# Antibody variants against a RelE/ParE family toxin

The target is a bacterial type II toxin-antitoxin system RelE/ParE family toxin.

Target sequence: MAYSVRIKRSAVKALGRIPKHDRVRIVDAIDGLAEHPHAGSSLKGGLRGLRRLRVGVYRVVYEVQDAALVILVVRVAHRGTVYRY

Starting antibody Fv (heavy chain H: and light chain L:, each numbered sequentially): VH: EVQLVQSGAEVKKPGASVKVSCKASGYNFQLKYIHWVRQAPGQGLEWIGGIDPFDGNTKYRQKFQGRVTMTADTSTSTVYMELSSLRSEDTAVYYCARAKELAVGNKIYARLDVWGQGTLVTVSS VL: DVQVTQSPSSLSASVGDRVTITCRSSQSLQLSNGVNALSWYLHKPGKAPQLLIYEASKRASGVPDRFSGSGSGTDFTLTISSLQPEDFATYYCMQSYTDRFTFGQGTKVEIK

Computed backbone of the complex, before any changes:
Amino acid sequence: MAYSVRIKRSAVKALGRIPKHDRVRIVDAIDGLAEHPHAGSSLKGGLRGLRRLRVGVYRVVYEVQDAALVILVVRVAHRGTVYRY
Amino acid sequence: EVQLVQSGAEVKKPGASVKVSCKASGYNFQLKYIHWVRQAPGQGLEWIGGIDPFDGNTKYRQKFQGRVTMTADTSTSTVYMELSSLRSEDTAVYYCARAKELAVGNKIYARLDVWGQGTLVTVSS
Amino acid sequence: DVQVTQSPSSLSASVGDRVTITCRSSQSLQLSNGVNALSWYLHKPGKAPQLLIYEASKRASGVPDRFSGSGSGTDFTLTISSLQPEDFATYYCMQSYTDRFTFGQGTKVEIK
Repeated sequence: MAYSVRIKRSAVKALGRIPKHDRVRIVDAIDGLAEHPHAGSSLKGGLRGLRRLRVGVYRVVYEVQDAALVILVVRVAHRGTVYRY
Repeated sequence: EVQLVQSGAEVKKPGASVKVSCKASGYNFQLKYIHWVRQAPGQGLEWIGGIDPFDGNTKYRQKFQGRVTMTADTSTSTVYMELSSLRSEDTAVYYCARAKELAVGNKIYARLDVWGQGTLVTVSS
Repeated sequence: DVQVTQSPSSLSASVGDRVTITCRSSQSLQLSNGVNALSWYLHKPGKAPQLLIYEASKRASGVPDRFSGSGSGTDFTLTISSLQPEDFATYYCMQSYTDRFTFGQGTKVEIK
């Protein structure tokens, strides 16, 4: 079964602030989650239930929703800021 | 499923304009270029240009510069291509296509992995 | 602009034949990681074009094994190992090394 990939509007906006070459790499990596939903690492603590995919200096935080066959990308940010508000 | 669905056939007179729509579904519309390619009768495929729906940035083949305008409407996930000052040689089937992009160093290259069904535009007196 | 030129412009072949189409670029299409920014498309009248090969040699999803691509730099080849009735079509190469894409002029494969 293949998952569908959805991206929260806030994460799409964050991608817009990322230089195009890096954005292309991140989008390619996100597309790949449809075939490999567990490619990222599990997160702990307050982010339990989420996974993290590393793309260069950037991190993609996402949730695998098995019942809906959906991968929801919730955040994209530089590694130094991905866990901040 | 990823789909690109184009507007219906058009018949135009020389000097008029045509605006063809391409509605995308099944993926994140803003994150991938849409390109336009045409084929005139008896001719090969001809790249017209492309648009980045994220910021509306466009690239056009030089021969269409000044006659073509591409726009994107994110609220409807739709790209438009408008070709003005139509001539008989603009009679063609017009396709939209989604680009799958990959980055290597400073370069971005692409392939056109999903295509619309085509829109016949006929320009005749 | 980068030009790509196909050879031959047309050919006639029978079912079961091996068909070879070439594409030559006015400059190298090879990227710094060794990948070539060259793709091949199949186009039949009344249908949308279909991606066959990307990165010079990788088959797109659902494309039969009889289609293969090879080459690097400026010289590329599409091979159909055993032509089937559904393979009579026009084939195009496309460069995407630059941000203004260029198609070859096409190669029409017809029934002999």

All structures and outcomes here come from computer models, and none has been checked by experiment.

## H:Y33R + H:I108L

H:Y33 in CDR-H1 hydrogen-bonds to target K20, and H:I108 in CDR-H3 rests against target K20, H21 and V24. What happens with arginine and leucine in their places?

Prediction: The mutant ranks far worse than the start, which remains the running best. No reliable binding pose emerges. Arginine may repel K20, or leucine's different branching may fit the target helix poorly.

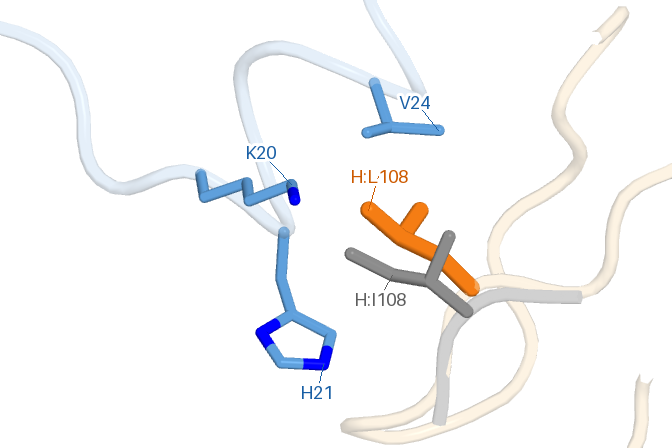
H:I108L overlaid on the earlier pose, with the old side chain gray, the new one orange and target K20, H21 and V24 blue. Throughout, dashed lines are the polar contacts of just the one model drawn; the description keeps to bonds found in a majority of the models.

## H:F54T + H:G105Y

H:F54 in CDR-H2 lies against target G16, while the backbone of H:G105 in CDR-H3 hydrogen-bonds to target R25. Does shrinking one and enlarging the other matter?

Prediction: The pair is predicted to be harmless, but is not kept. H:T54 contacts target R23, and the H:Y105 backbone bonds to target H21 and R25. CDR-H1 adds contacts with target V5, I7 and V12, without lifting the ranking. Position H:105 may tolerate tyrosine because its bonds use the backbone.

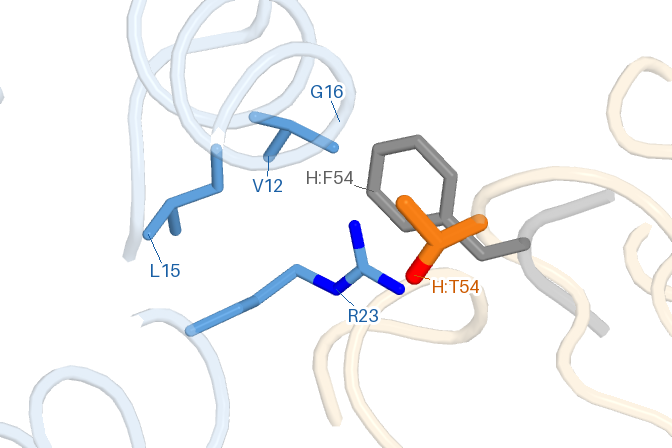
H:F54T beside target V12, L15, G16 and R23.

## H:L102W + H:I108S

In CDR-H3, H:L102 leans on target D28, and H:I108 covers target K20, H21 and V24. How do a bulky tryptophan and a small serine fare?

Prediction: They rank far worse and are dropped, with the complex too uncertain to interpret. Serine may give up needed nonpolar contact, or tryptophan may crowd the helix.

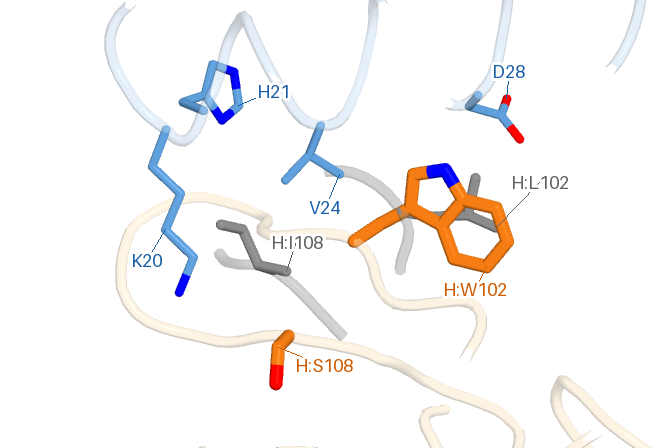
H:L102W + H:I108S with target K20, H21, V24 and D28.

## H:E101R + H:V104D

H:E101 only grazes target K20, V24 and D28, and H:V104 brushes target R25. Can these CDR-H3 positions take new charges?

Prediction: This combination is predicted to be very harmful, so the start stays. There is no dependable pose to explain why, though reversing the charge near target K20 could contribute.

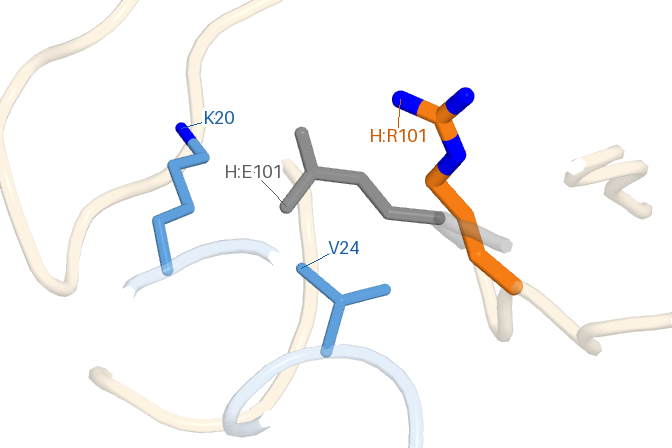
H:E101R near target K20 and V24.

## H:F54L + H:K100H

H:F54 sits on target G16, and H:K100 in CDR-H3 forms salt bridges with target D28 and D31. What do leucine and histidine do here?

Prediction: The mutant ranks better and becomes the running best. H:L54 reaches target R23 as well as G16, while H:H100 keeps only a hydrogen bond to D28. Target K20 gains a salt bridge from H:E101 and loses its hydrogen bond with H:Y33. Leucine may fit better than a flat ring, although neither swap is isolated.

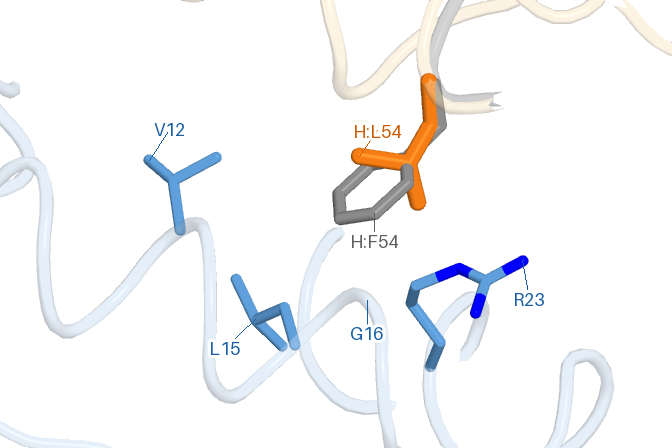
H:F54L with target V12, L15, G16 and R23.

## H:E101R + H:V104Y

H:E101 now pairs with target K20 and contacts target V24, while H:V104 hardly reaches target R25. What if they become arginine and tyrosine?

Prediction: The result ranks far worse and is set aside. The antibody cannot be placed with confidence. Losing the charge pair, adding a large ring, or the two together could be responsible.

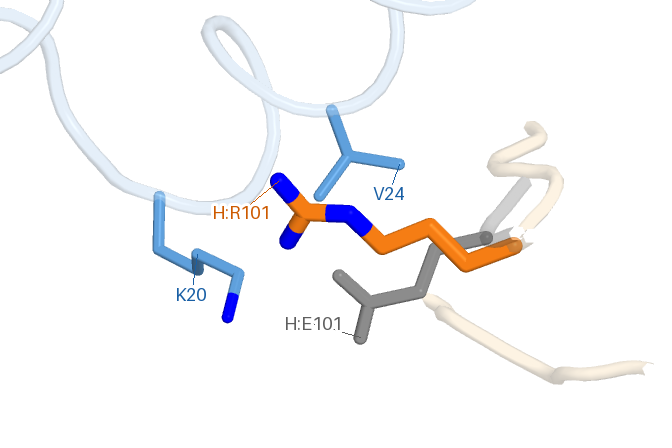
H:E101R superimposed on the earlier pose, with target K20 and V24.

## H:L54I + H:H100K

H:L54 touches target G16 and R23, and H:H100 hydrogen-bonds to target D28. What comes of isoleucine at the first and a return to lysine at the second?

Prediction: These swaps are predicted to be helpful, and both carry forward. H:I54 adds target L15 to its contacts, H:K100 again bridges to target D28 and D31, and H:N28 bonds to the backbone of target V5. The running best now differs from the start only by H:F54I, so that swap accounts for the net gain. Its branched shape probably suits the surface around the tiny G16.

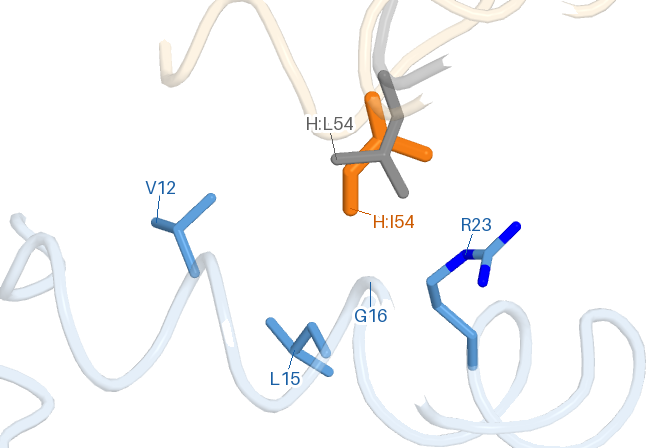
H:L54I among target V12, L15, G16 and R23.

## H:Q30E + H:D55N

H:Q30 in CDR-H1 rests on target V12, and H:D55 in CDR-H2 skims target R23. Does moving a negative charge between these loops change anything?

Prediction: It ranks better, giving a new running best. H:E30 and H:N55 make the same contacts as their predecessors. H:Y33 settles against target K20, while H:D52 loses a salt bridge it had formed with that lysine. These contacts do not clearly explain the gain.

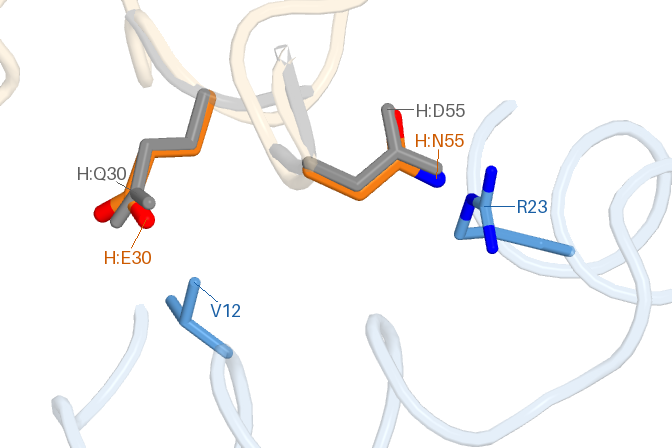
H:Q30E + H:D55N with target V12 and R23.

## H:E30I + H:K100R

H:E30 contacts target V12, and H:K100 pairs with target D28 and D31. Can isoleucine and arginine stand in for them?

Prediction: Together they are predicted to be very harmful, and neither is kept. H:I30 still meets V12, but H:R100 lies against and pairs with D31 only, and H:I54 loses target L15. The bulkier arginine or the lost charge at H:30 may shift how the loops sit.

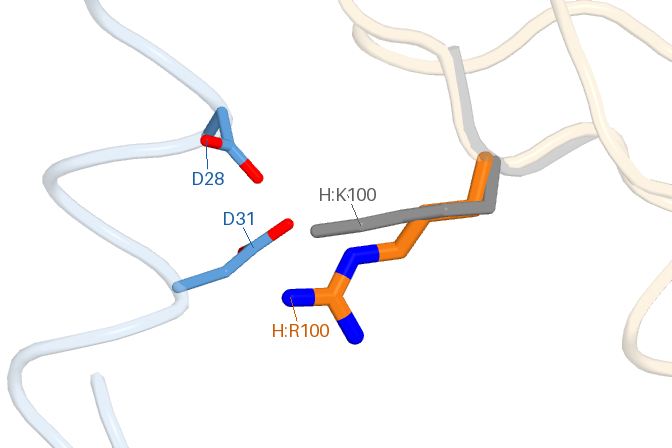
H:K100R facing target D28 and D31.

## H:G105Y + H:I108N

The H:G105 backbone bonds to target H21 and R25, and H:I108 lies across target K20, H21 and V24. What follows from tyrosine and asparagine?

Prediction: The mutant ranks far worse, yields no trustworthy pose and is discarded. Since H:G105Y was tolerated earlier, suspicion falls on placing polar asparagine against the nonpolar V24.

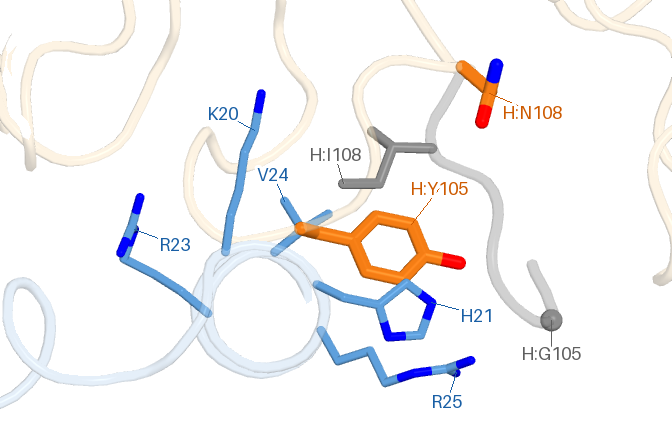
H:G105Y + H:I108N overlaid on the earlier pose, with target K20, H21, R23, V24 and R25.

## H:L102K + H:V104D

H:L102 presses against target D28, while H:V104 just brushes target H21. How does the design respond when both become charged?

Prediction: Its rank is essentially unchanged, and the running best stays. H:K102 still contacts D28, and H:D104 grazes target R25. H:K100 rests on target D31 but loses its salt bridges, which suggests they are dispensable here.

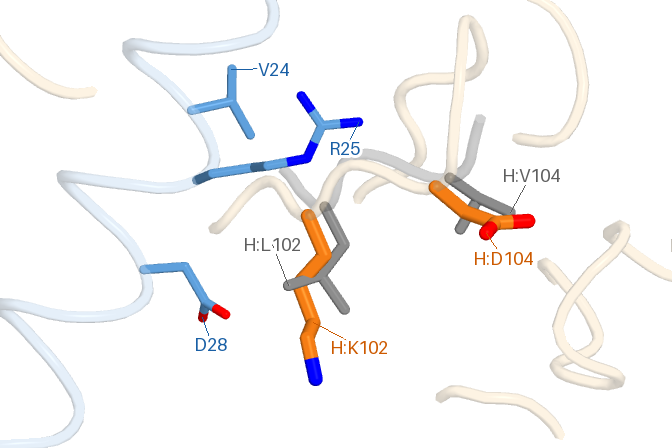
H:L102K + H:V104D beside target V24, R25 and D28.

## H:Y33E + H:L102K

H:Y33 lies along target K20 and hydrogen-bonds to it, and H:L102 contacts target D28. What is the effect of glutamate and lysine?

Prediction: The pair ranks better and joins the running best. H:E33 and H:D52 each gain a salt bridge to K20. H:K102 scarcely reaches target V24 and D28, and H:K100 again loses its salt bridges. Added negative charge around K20 is a plausible contributor, though the glutamate is not tested alone.

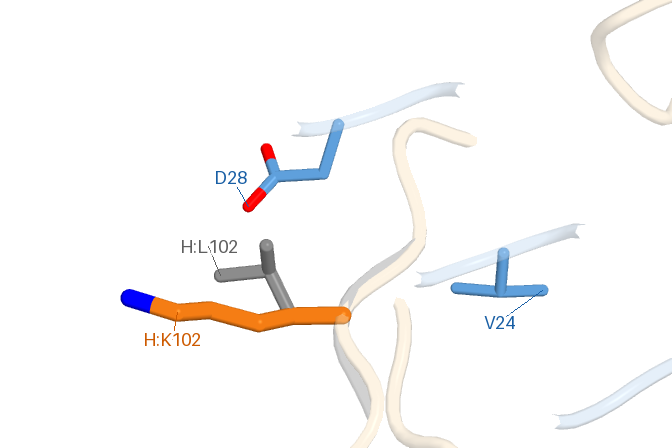
H:L102K with target V24 and D28.

## H:E33T + H:G105Y

H:E33 pairs with target K20, and the H:G105 backbone bonds to target H21. Do threonine and tyrosine make a difference?

Prediction: The swaps are predicted to be harmless, though they are not adopted. H:T33 has only faint contact with K20, as does H:Y105 with target H21 and R25. The H:E33 salt bridge therefore seems optional, perhaps because H:D52 and H:E101 also engage K20.

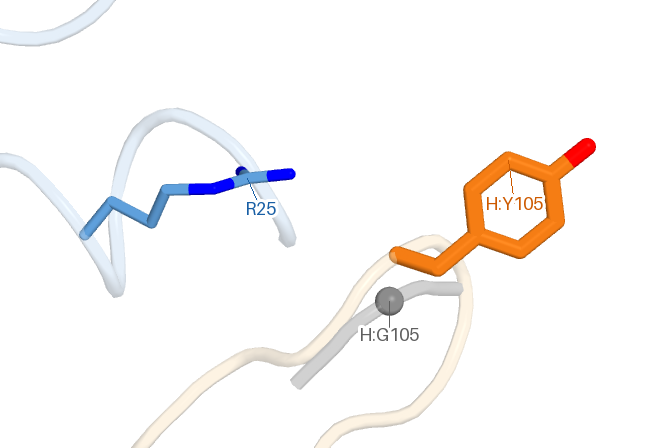
H:G105Y next to target R25.

## H:D52E + H:I54F

In CDR-H2, H:D52 bridges to target K20 and R23, and H:I54 fits against target L15, G16 and R23. What happens when both grow larger?

Prediction: This mutant ranks worse and is not kept. H:E52 preserves the salt bridges and also lies against K20, but H:F54 contacts only G16. The narrower contact is the likelier cause, consistent with isoleucine's earlier advantage over phenylalanine.

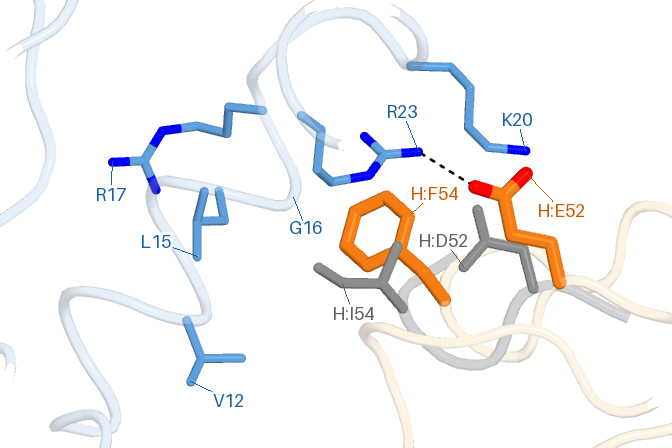
H:D52E + H:I54F with target V12, L15, G16, R17, K20 and R23.

## H:N28T + H:E101R

H:N28 in CDR-H1 bonds to the backbone of target V5 and touches target I7, while H:E101 pairs with target K20 and rests on target V24. How do threonine and arginine compare?

Prediction: They rank about level with the running best, which stays. H:T28 only skims target I7, R9 and V12. H:R101 keeps the V24 contact but brings positive charge close to K20, while H:D52 loses its bridge to K20 and H:A103 loses V24. The contacts do not explain this tolerance. H:E101R appeared in far worse mutants earlier, so its effect may depend on the surrounding sequence.

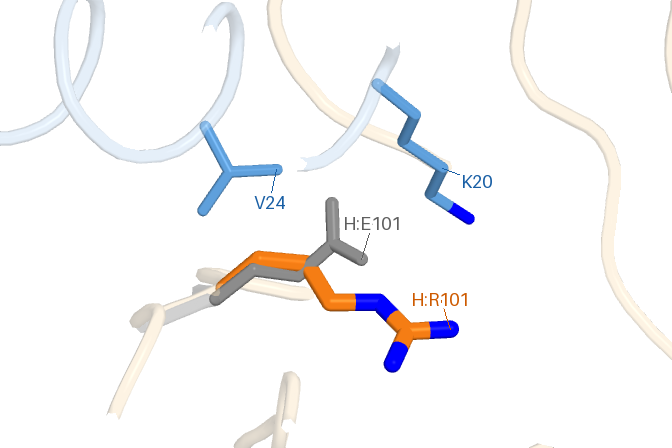
H:E101R alongside target K20 and V24.

## What does this target want from a binder?

The overall best carries H:Q30E + H:Y33E + H:F54I + H:D55N + H:L102K. It ranks far better than the start, and its interface is modelled with confidence.

Final sequences: VH: EVQLVQSGAEVKKPGASVKVSCKASGYNFELKEIHWVRQAPGQGLEWIGGIDPINGNTKYRQKFQGRVTMTADTSTSTVYMELSSLRSEDTAVYYCARAKEKAVGNKIYARLDVWGQGTLVTVSS VL: DVQVTQSPSSLSASVGDRVTITCRSSQSLQLSNGVNALSWYLHKPGKAPQLLIYEASKRASGVPDRFSGSGSGTDFTLTISSLQPEDFATYYCMQSYTDRFTFGQGTKVEIK

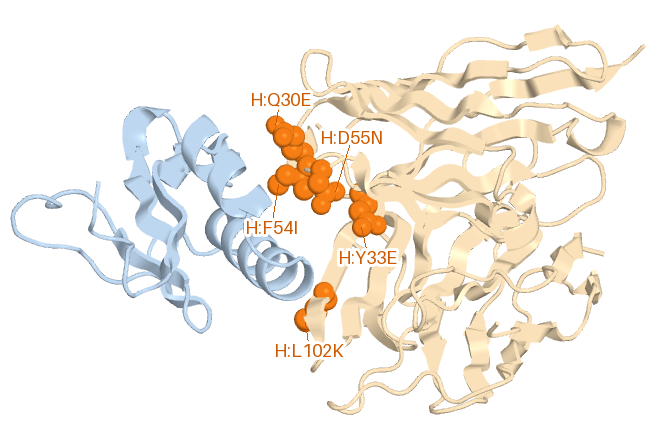
The whole final complex, with the target pale blue, the binder pale orange and the side chains that differ from the start as orange spheres.

The predictions favor branched nonpolar side chains against the target's helices: isoleucine at H:54 for target L15, G16 and R23, and at H:108 for target K20, H21 and V24. They also favor acidic partners for target K20 and R23. H:D52 engages both, while H:E33 and H:E101 join it at K20, although neither glutamate appears indispensable.

Around this core, H:N28, H:E30 and H:L31 cover target V5, I7, V12 and V27, and the positive H:K32 pairs with target D31. The small H:A103 sits against target H21, V24 and R25, and the H:G105 backbone bonds to H21. H:L31, H:K32 and H:A103 are never varied, so their roles rest on modelled contacts alone.

The predictions argue against phenylalanine at H:54 and the combination H:E30I + H:K100R. They also discourage replacing H:I108, since every mutant that does so ranks far worse, though always with a second swap. Arginine near target K20 calls for caution, as it is tolerated in only one of the settings tried.